Engineer: The target is a lipoyl-binding domain-containing protein from Actinomycetes, and the site mixes charged side chains, exposed backbone and nonpolar patches. How does a nanobody cover such a surface while replacing the hydrogen bonds that water provides?

Target: MGDVVPVKMPKLTMAATEATFLEWLVEDGAAVAEGEPIYTVATDKVENEVESPATGTLRHGDAEPETDYPVGTQLGMIETR

Starting nanobody, numbered sequentially along the chain: QWQLVESGGGLVQAGGSLRLSCTASGFTVSDHAMGWYRQTAGNEREWVAFIFTRGRTLYADSVKGRFTISRDNAKNTVYLQMNSLKPEDTAVYYCATSLDPDDDELSWGQGTPVTVSS

The predicted pose of the binder on its target:
Amino acid sequence: MGDVVPVKMPKLTMAATEATFLEWLVEDGAAVAEGEPIYTVATDKVENEVESPATGTLRHGDAEPETDYPVGTQLGMIETR
Amino acid sequence: QWQLVESGGGLVQAGGSLRLSCTASGFTVSDHAMGWYRQTAGNEREWVAFIFTRGRTLYADSVKGRFTISRDNAKNTVYLQMNSLKPEDTAVYYCATSLDPDDDELSWGQGTPVTVSS
């Protein structure tokens, strides 16, 4: 399926099974480029910006700030057409 | 050992309505973002509607205001209510989700064909 790329909670460390969603850096519906930071996440001691996996339009899902989600949880999507 | 089974497709006149169902087994639909997609002959599949785990819904511009995605967690089923159907809605409709946390590849049902006649 080439018109949507999921935005998922990343595996920040080899041992992590979940991470905390902190905030979106880019507004819902805004254009993003592959590699552009689009949200922040944290584990115990590490806070990271996560980059867009594709160029397109960012659609937020329904992740709540400062909430833990399992690695692989779909947080949003990039609409590429 | 998961499965997605779409149903509810058929032949309908323009202006009519259909409700598609997607019943899952082997996983819980409310734990995943679930999507409906469609494919016309000779074209790639395109997304139509999404429902996220807490219930936020998104729609492609071509179907906004006419289609509604919903789910019934007790039946482990996602629905697509299609109203005001147009001939250009003719397609095979698929439900899909991403089940592998390490992979963006979607898991698909078999599809249910919808034909909208003039």
């Amino acid at each position: 399926m080439g018109d949507v790329v999921p935005v998922k909670m990343p595996k920040l460390t080899m041992a992590a099974t979940e991470a905390t969603f902190l905030e979106w850096l880019v507004e819902d519906g805004a254009a993003v480029a592959e590699g552009e930071p689009i949200y922040t996440v944290a584990t115990d001691k590490v806070e990271n910006e996560v980059e867009s996996p594709a160029t397109g339009t960012l659609r937020h899902g329904d992740a709540e700030p400062e909430t833990d989600y399992p690695v692989g949880t779909q947080l949003g999507m990039i609409e590429t057409r | 050992q998961w499965q997605l089974v779409e149903s509810g497709g058929g032949l309908v006149q323009a202006g009519g309505s259909l409700r598609l169902s997607c019943t899952a087994s082997g996983f819980t639909v409310s734990d995943h973002a679930m999507g409906w997609y469609r494919q016309t002959a000779g074209n790639e599949r395109e997304w139509v509607a999404f429902i996220f785990t807490r219930g936020r819904t998104l729609y492609a511009d071509s179907v906004k205001g006419r289609f509604t995605i919903s789910r019934d967690n007790a039946k482990n089923t996602v629905y697509l209510q299609m109203n005001s159907l147009k001939p250009e809605d003719t397609a095979v409709y698929y439900c899909a989700t991403s089940l592998d946390p390490d992979d963006d590849e979607l898991s698909w049902g078999q599809g249910t064909p919808v034909t909208v006649s003039s």

Analyst: The structures here are computed, and every binding outcome is a prediction drawn from them rather than a measurement.

Engineer: The first swap is R56K in CDR2. The arginine forms a salt bridge with target D28, hydrogen-bonds to H60's backbone, lies against G61 and D62, and bonds to D62 through its own backbone. Is lysine likely to hurt the interaction?

Analyst: No, it is predicted to help, and this becomes the current lead. Lysine keeps all those contacts, while binder W47 loses a hydrogen bond to target E79. Neither observation explains the gain.

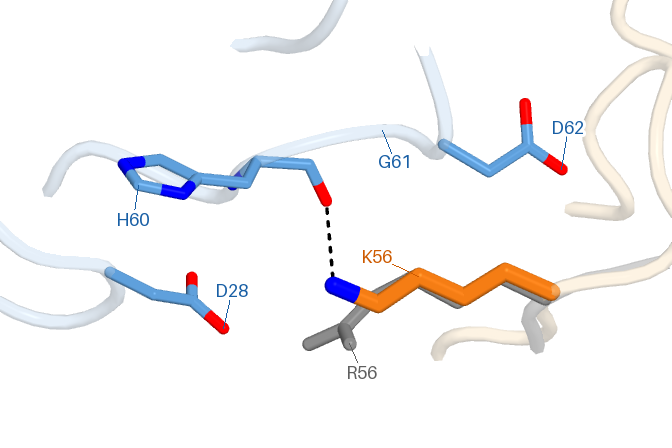
R56K beside target D28, H60, G61 and D62, with the old side chain gray, the new one orange and target residues blue. These views use one predicted model apiece and draw its polar contacts as dashes; a bond that most other predictions lack is treated as absent in the text.

Engineer: R54I replaces a CDR2 arginine that touches target D62 and E64, with a backbone hydrogen bond to the former and a salt bridge to the latter. Should it bind worse than the current lead?

Analyst: Yes, far worse by prediction, so R54 stays. Isoleucine holds on to D62 but loses E64, suggesting that the long, positive side chain matters.

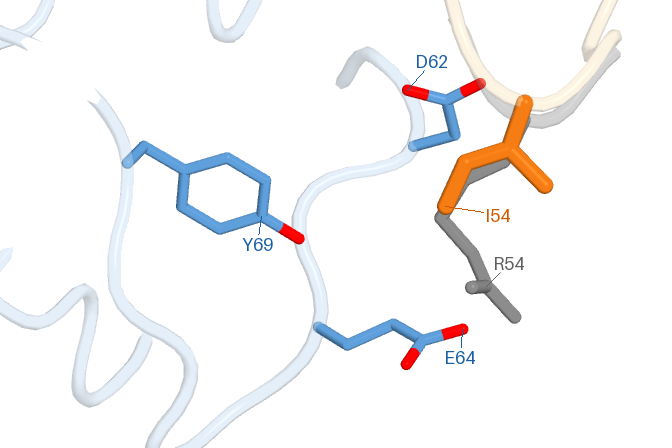
R54I with target D62, E64 and Y69.

Engineer: T53S changes a CDR2 threonine that only grazes target D62. Where does it stand against the current lead?

Analyst: Level in predicted binding, and it is not kept. Serine also just brushes D62, and binder W47's renewed contacts with target D3 and E79 bring no evident benefit.

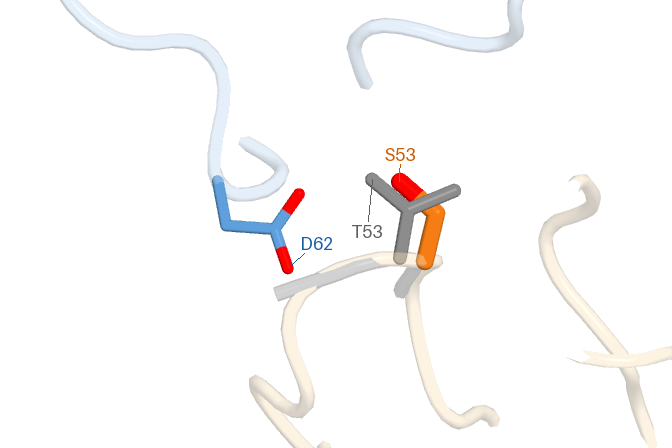
T53S near target D62.

Engineer: Would T53P, replacing that same peripheral threonine, be preferred over the current lead?

Analyst: Yes, it is expected to bind better, and the lead becomes R56K/T53P. Proline hardly reaches target D62 either. Binder W47 regains its bond to target E79, but it does so with serine too. Proline may favor a useful loop shape, though the contacts cannot establish that.

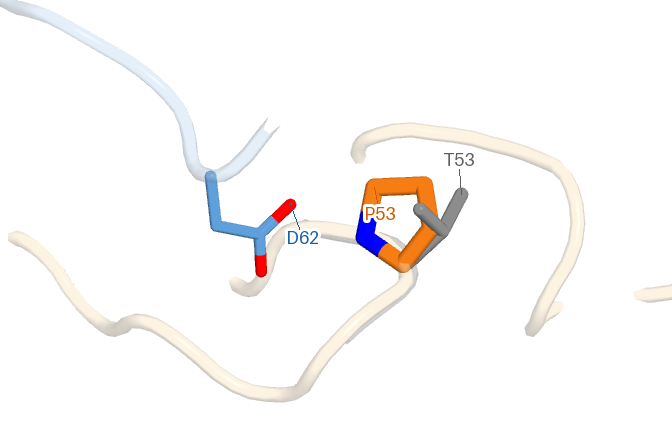
T53P near target D62.

Engineer: Would P53L, exchanging that lightly touching proline for leucine, strengthen the grip?

Analyst: No, modelled binding stays roughly where it is, and proline remains. Leucine adds a backbone hydrogen bond to target D62 and meets Y69 and T73. Elsewhere one salt bridge forms, but contacts with target V4, E79 and R81 are lost. The gains may offset those losses and any benefit of proline's rigidity.

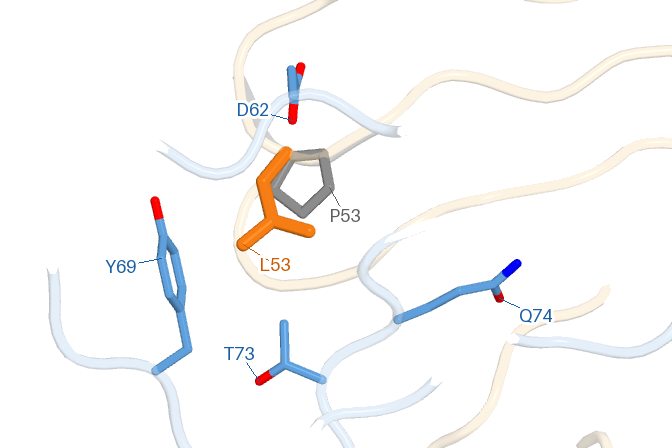
P53L with target D62, Y69, T73 and Q74.

Engineer: K56T removes the lysine that engages target D28, H60, G61 and D62. Does this step gain or lose affinity?

Analyst: It loses a great deal of predicted affinity. Threonine still rests on G61 and D62, but this position's salt bridge and hydrogen bonds disappear, as does binder G55's backbone bond to D62. It probably lacks the necessary reach and charge.

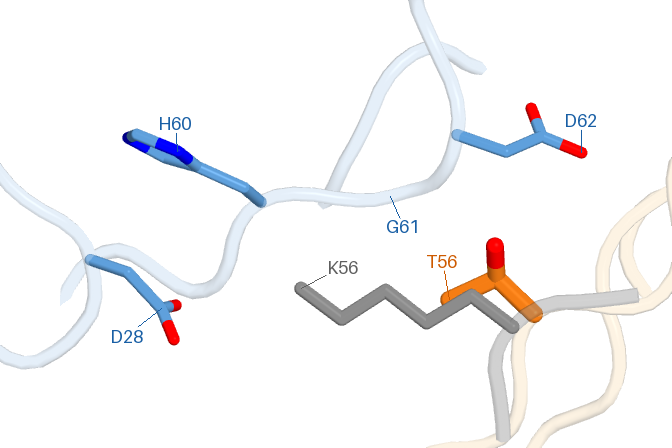
K56T with target D28, H60, G61 and D62.

Engineer: In CDR3, P101W replaces a proline resting against target V71. Is that likely to hurt?

Analyst: No, the computed interaction is about the same, and P101 stays. Tryptophan keeps V71 and reaches target K11, but the extra contact appears to add little.

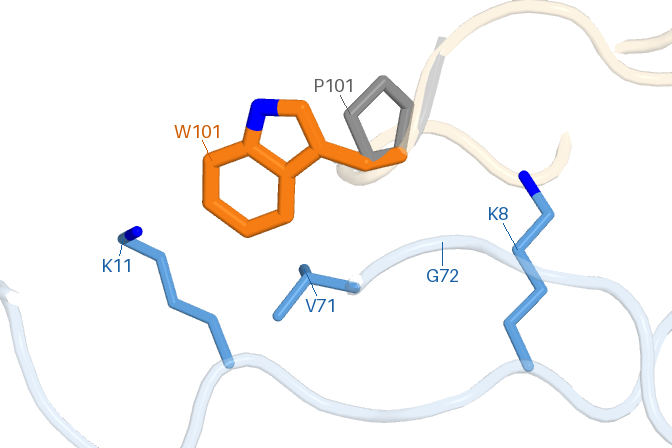
P101W with target K8, K11, V71 and G72.

Engineer: F52Y adds a hydroxyl to a CDR2 ring lying against target G61, D62 and G76. Should it bind worse than the current lead?

Analyst: Yes, the prediction is much worse. Tyrosine hydrogen-bonds to target Q74 but leaves G76. Binder G55 loses its bond to target D62, binder K56 its contact with G61, and binder E44 its salt bridge to R81. Accommodating the hydroxyl may shift a loop that fits closely over the target's glycines.

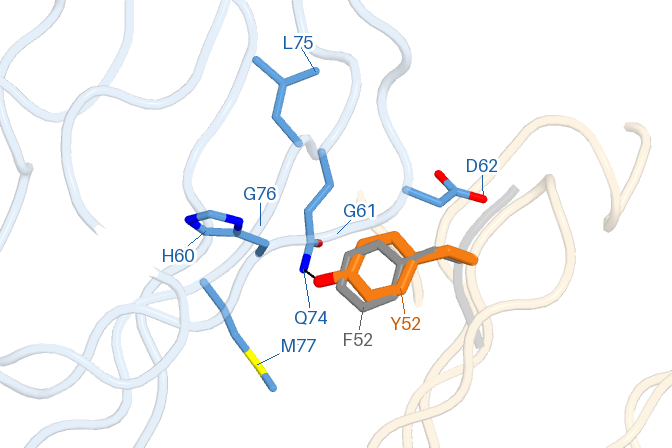
F52Y with target G61, D62, Q74, G76 and their neighbors.

Engineer: D104Y replaces a CDR3 aspartate that sits against target P6. Where does that variant stand?

Analyst: Level with the current lead in the predictions, so it is set aside. Tyrosine covers target V5 as well as P6, while binder E44 loses target R81. The larger side chain brings no apparent net advantage.

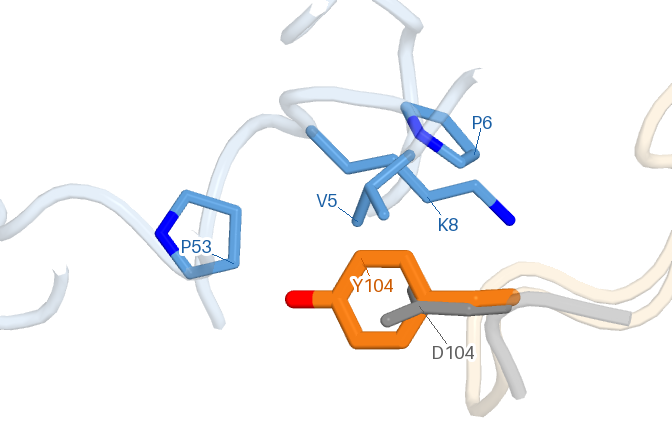
D104Y with the target's V5, P6, K8 and P53.

Engineer: A33S changes a CDR1 alanine in contact with target Q74. Would it be preferred?

Analyst: No, the current lead is predicted to bind better. Serine keeps Q74, which binder F50 and F52 now also touch, and binder D104 pairs with target K8. However, contacts with target V4, E79 and R81 are lost. The hydroxyl may nudge the interface into a less favorable arrangement.

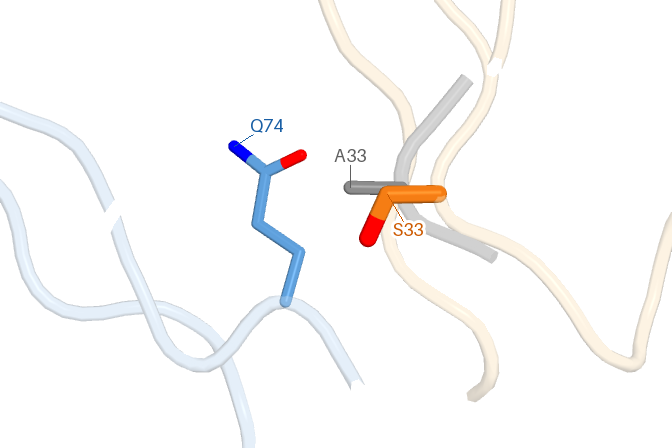
A33S beside target Q74.

Engineer: L58I alters a CDR2 leucine nestled against target R59 and M77. Would it tighten the grip?

Analyst: No, expected binding is about the same, and leucine stays. Isoleucine reaches both residues, so similar nonpolar bulk seems sufficient, even though binder E44 loses target R81 and binder K56 loses target G61.

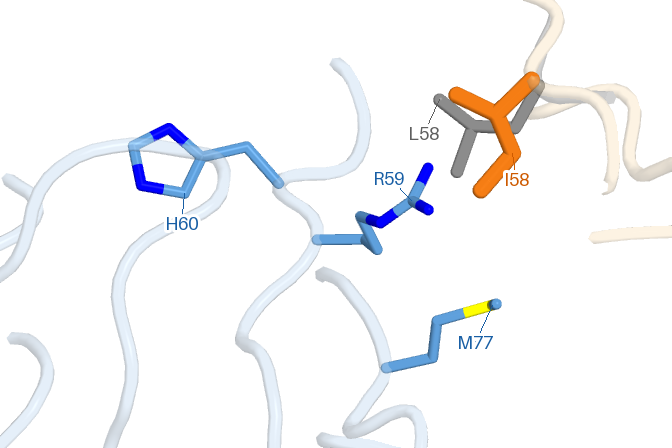
L58I with target R59, H60 and M77.

Engineer: D103W replaces a CDR3 aspartate whose backbone hydrogen-bonds to target K8. Is affinity gained or lost?

Analyst: Neither, as predicted affinity is conserved, and the swap is not carried forward. The bond survives, presumably because it needs no particular side chain. Binder E44 again loses target R81 without evident cost.

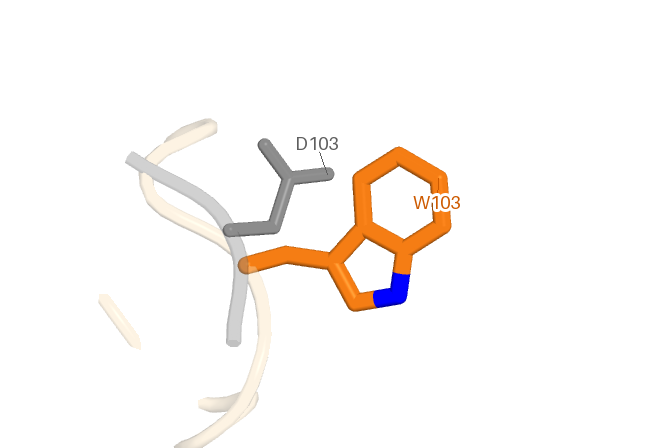
D103W, with no target residue close enough to be drawn.

Engineer: L58W puts tryptophan where leucine meets target R59 and M77. Is it likely to hurt?

Analyst: Yes, it is predicted to. Tryptophan keeps both, touches target D28 and bonds to H60's backbone, while binder D104 pairs with target K8. But binder W47 loses its bond to target E79, and binder F52 comes off D62. The bulky ring may disturb the surrounding fit.

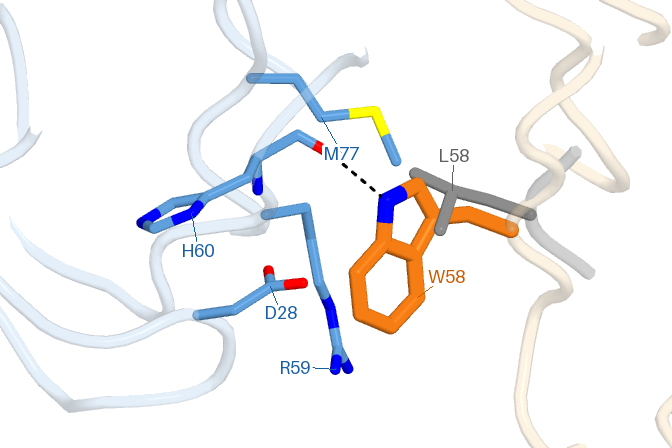
L58W with target D28, R59, H60 and M77.

Engineer: K56S puts serine in place of the lysine spanning target D28, H60, G61 and D62. Should it bind worse than the current lead?

Analyst: Yes, modelled binding is far weaker. Serine only skims G61 and D62, without the salt bridge or hydrogen bonds. A new bridge from binder D104 to target K8 apparently cannot compensate.

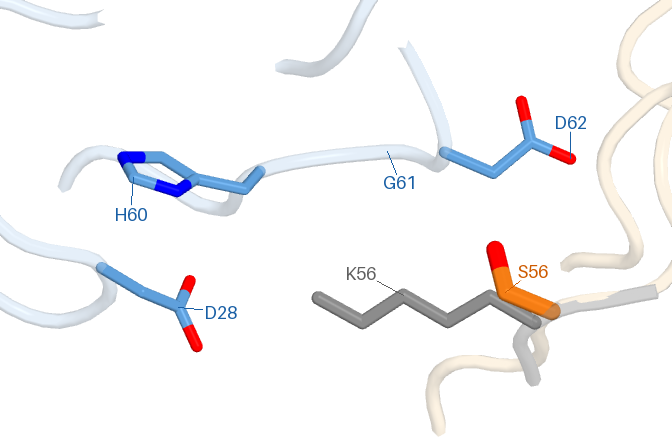
K56S with target D28, H60, G61 and D62.

Engineer: K56Y exchanges that same salt-bridging lysine for an aromatic residue. Where does this step stand?

Analyst: Far behind the current lead in predicted binding. Tyrosine touches only target G61, and binder G55 loses its bond to target D62. With small and large neutral residues both faring badly, a flexible, positive side chain looks important here.

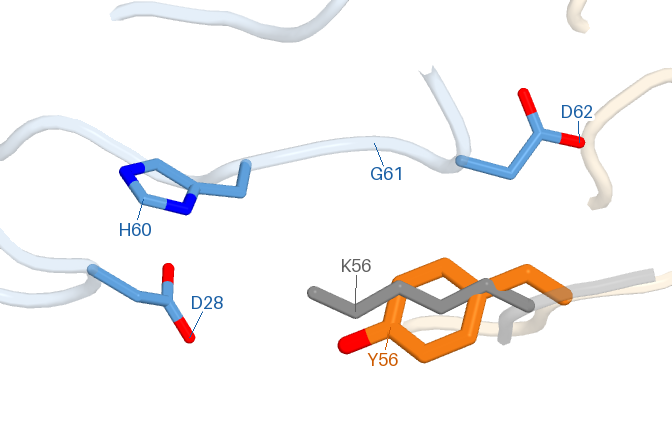
K56Y with target D28, H60, G61 and D62.

Engineer: D104T returns to the aspartate lying against target P6. Would it be preferred over the current lead?

Analyst: Yes, it is predicted to bind better and is kept. Threonine touches the same P6, so the contacts leave the gain unexplained. Removing the charge seems insufficient by itself, since tyrosine does that without benefit.

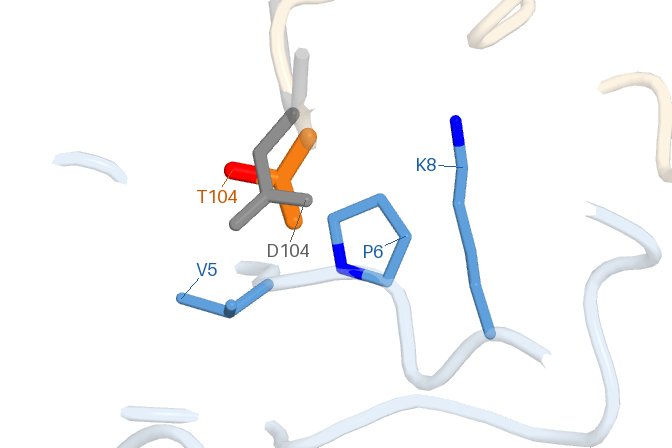
D104T with target V5, P6 and K8.

Engineer: Which design is best overall?

Analyst: R56K/T53P/D104T, which has a confidently modelled interface and is predicted to bind far better than the start.

Its sequence: QWQLVESGGGLVQAGGSLRLSCTASGFTVSDHAMGWYRQTAGNEREWVAFIFPRGKTLYADSVKGRFTISRDNAKNTVYLQMNSLKPEDTAVYYCATSLDPDDTELSWGQGTPVTVSS

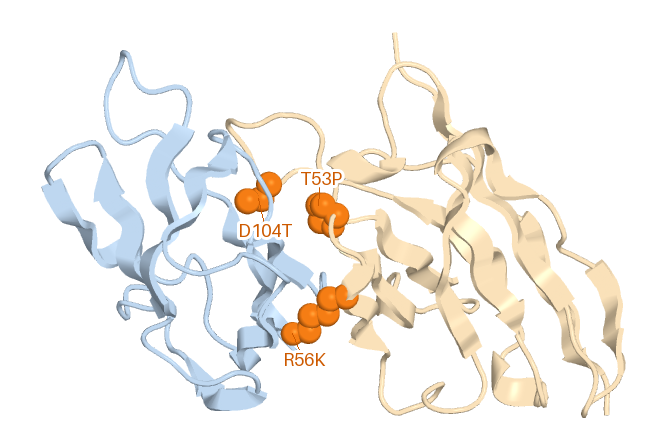
The whole complex, target pale blue and binder pale orange, with the R56K/T53P/D104T side chains as orange spheres.

Engineer: What does this target want from a binder?

Analyst: The predictions favor long, positive side chains in CDR2, with R54 facing target E64 and position 56 facing target D28, where lysine outperforms arginine. They also favor phenylalanine at binder position 52 over target G61 and G76, proline at 53 with leucine comparable, leucine or isoleucine at 58, alanine at 33 and threonine at 104.

Binder W47 and F50 cover target V4 and M77, although no swap tests them. CDR3 holds target K8 through S98 and the backbones of D100 and D103.

The changes to avoid are neutral replacements at binder positions 54 and 56, added hydroxyls at 33 and 52, and tryptophan at 58. Large aromatics at 101, 103 and 104 are tolerated but bring no predicted gain.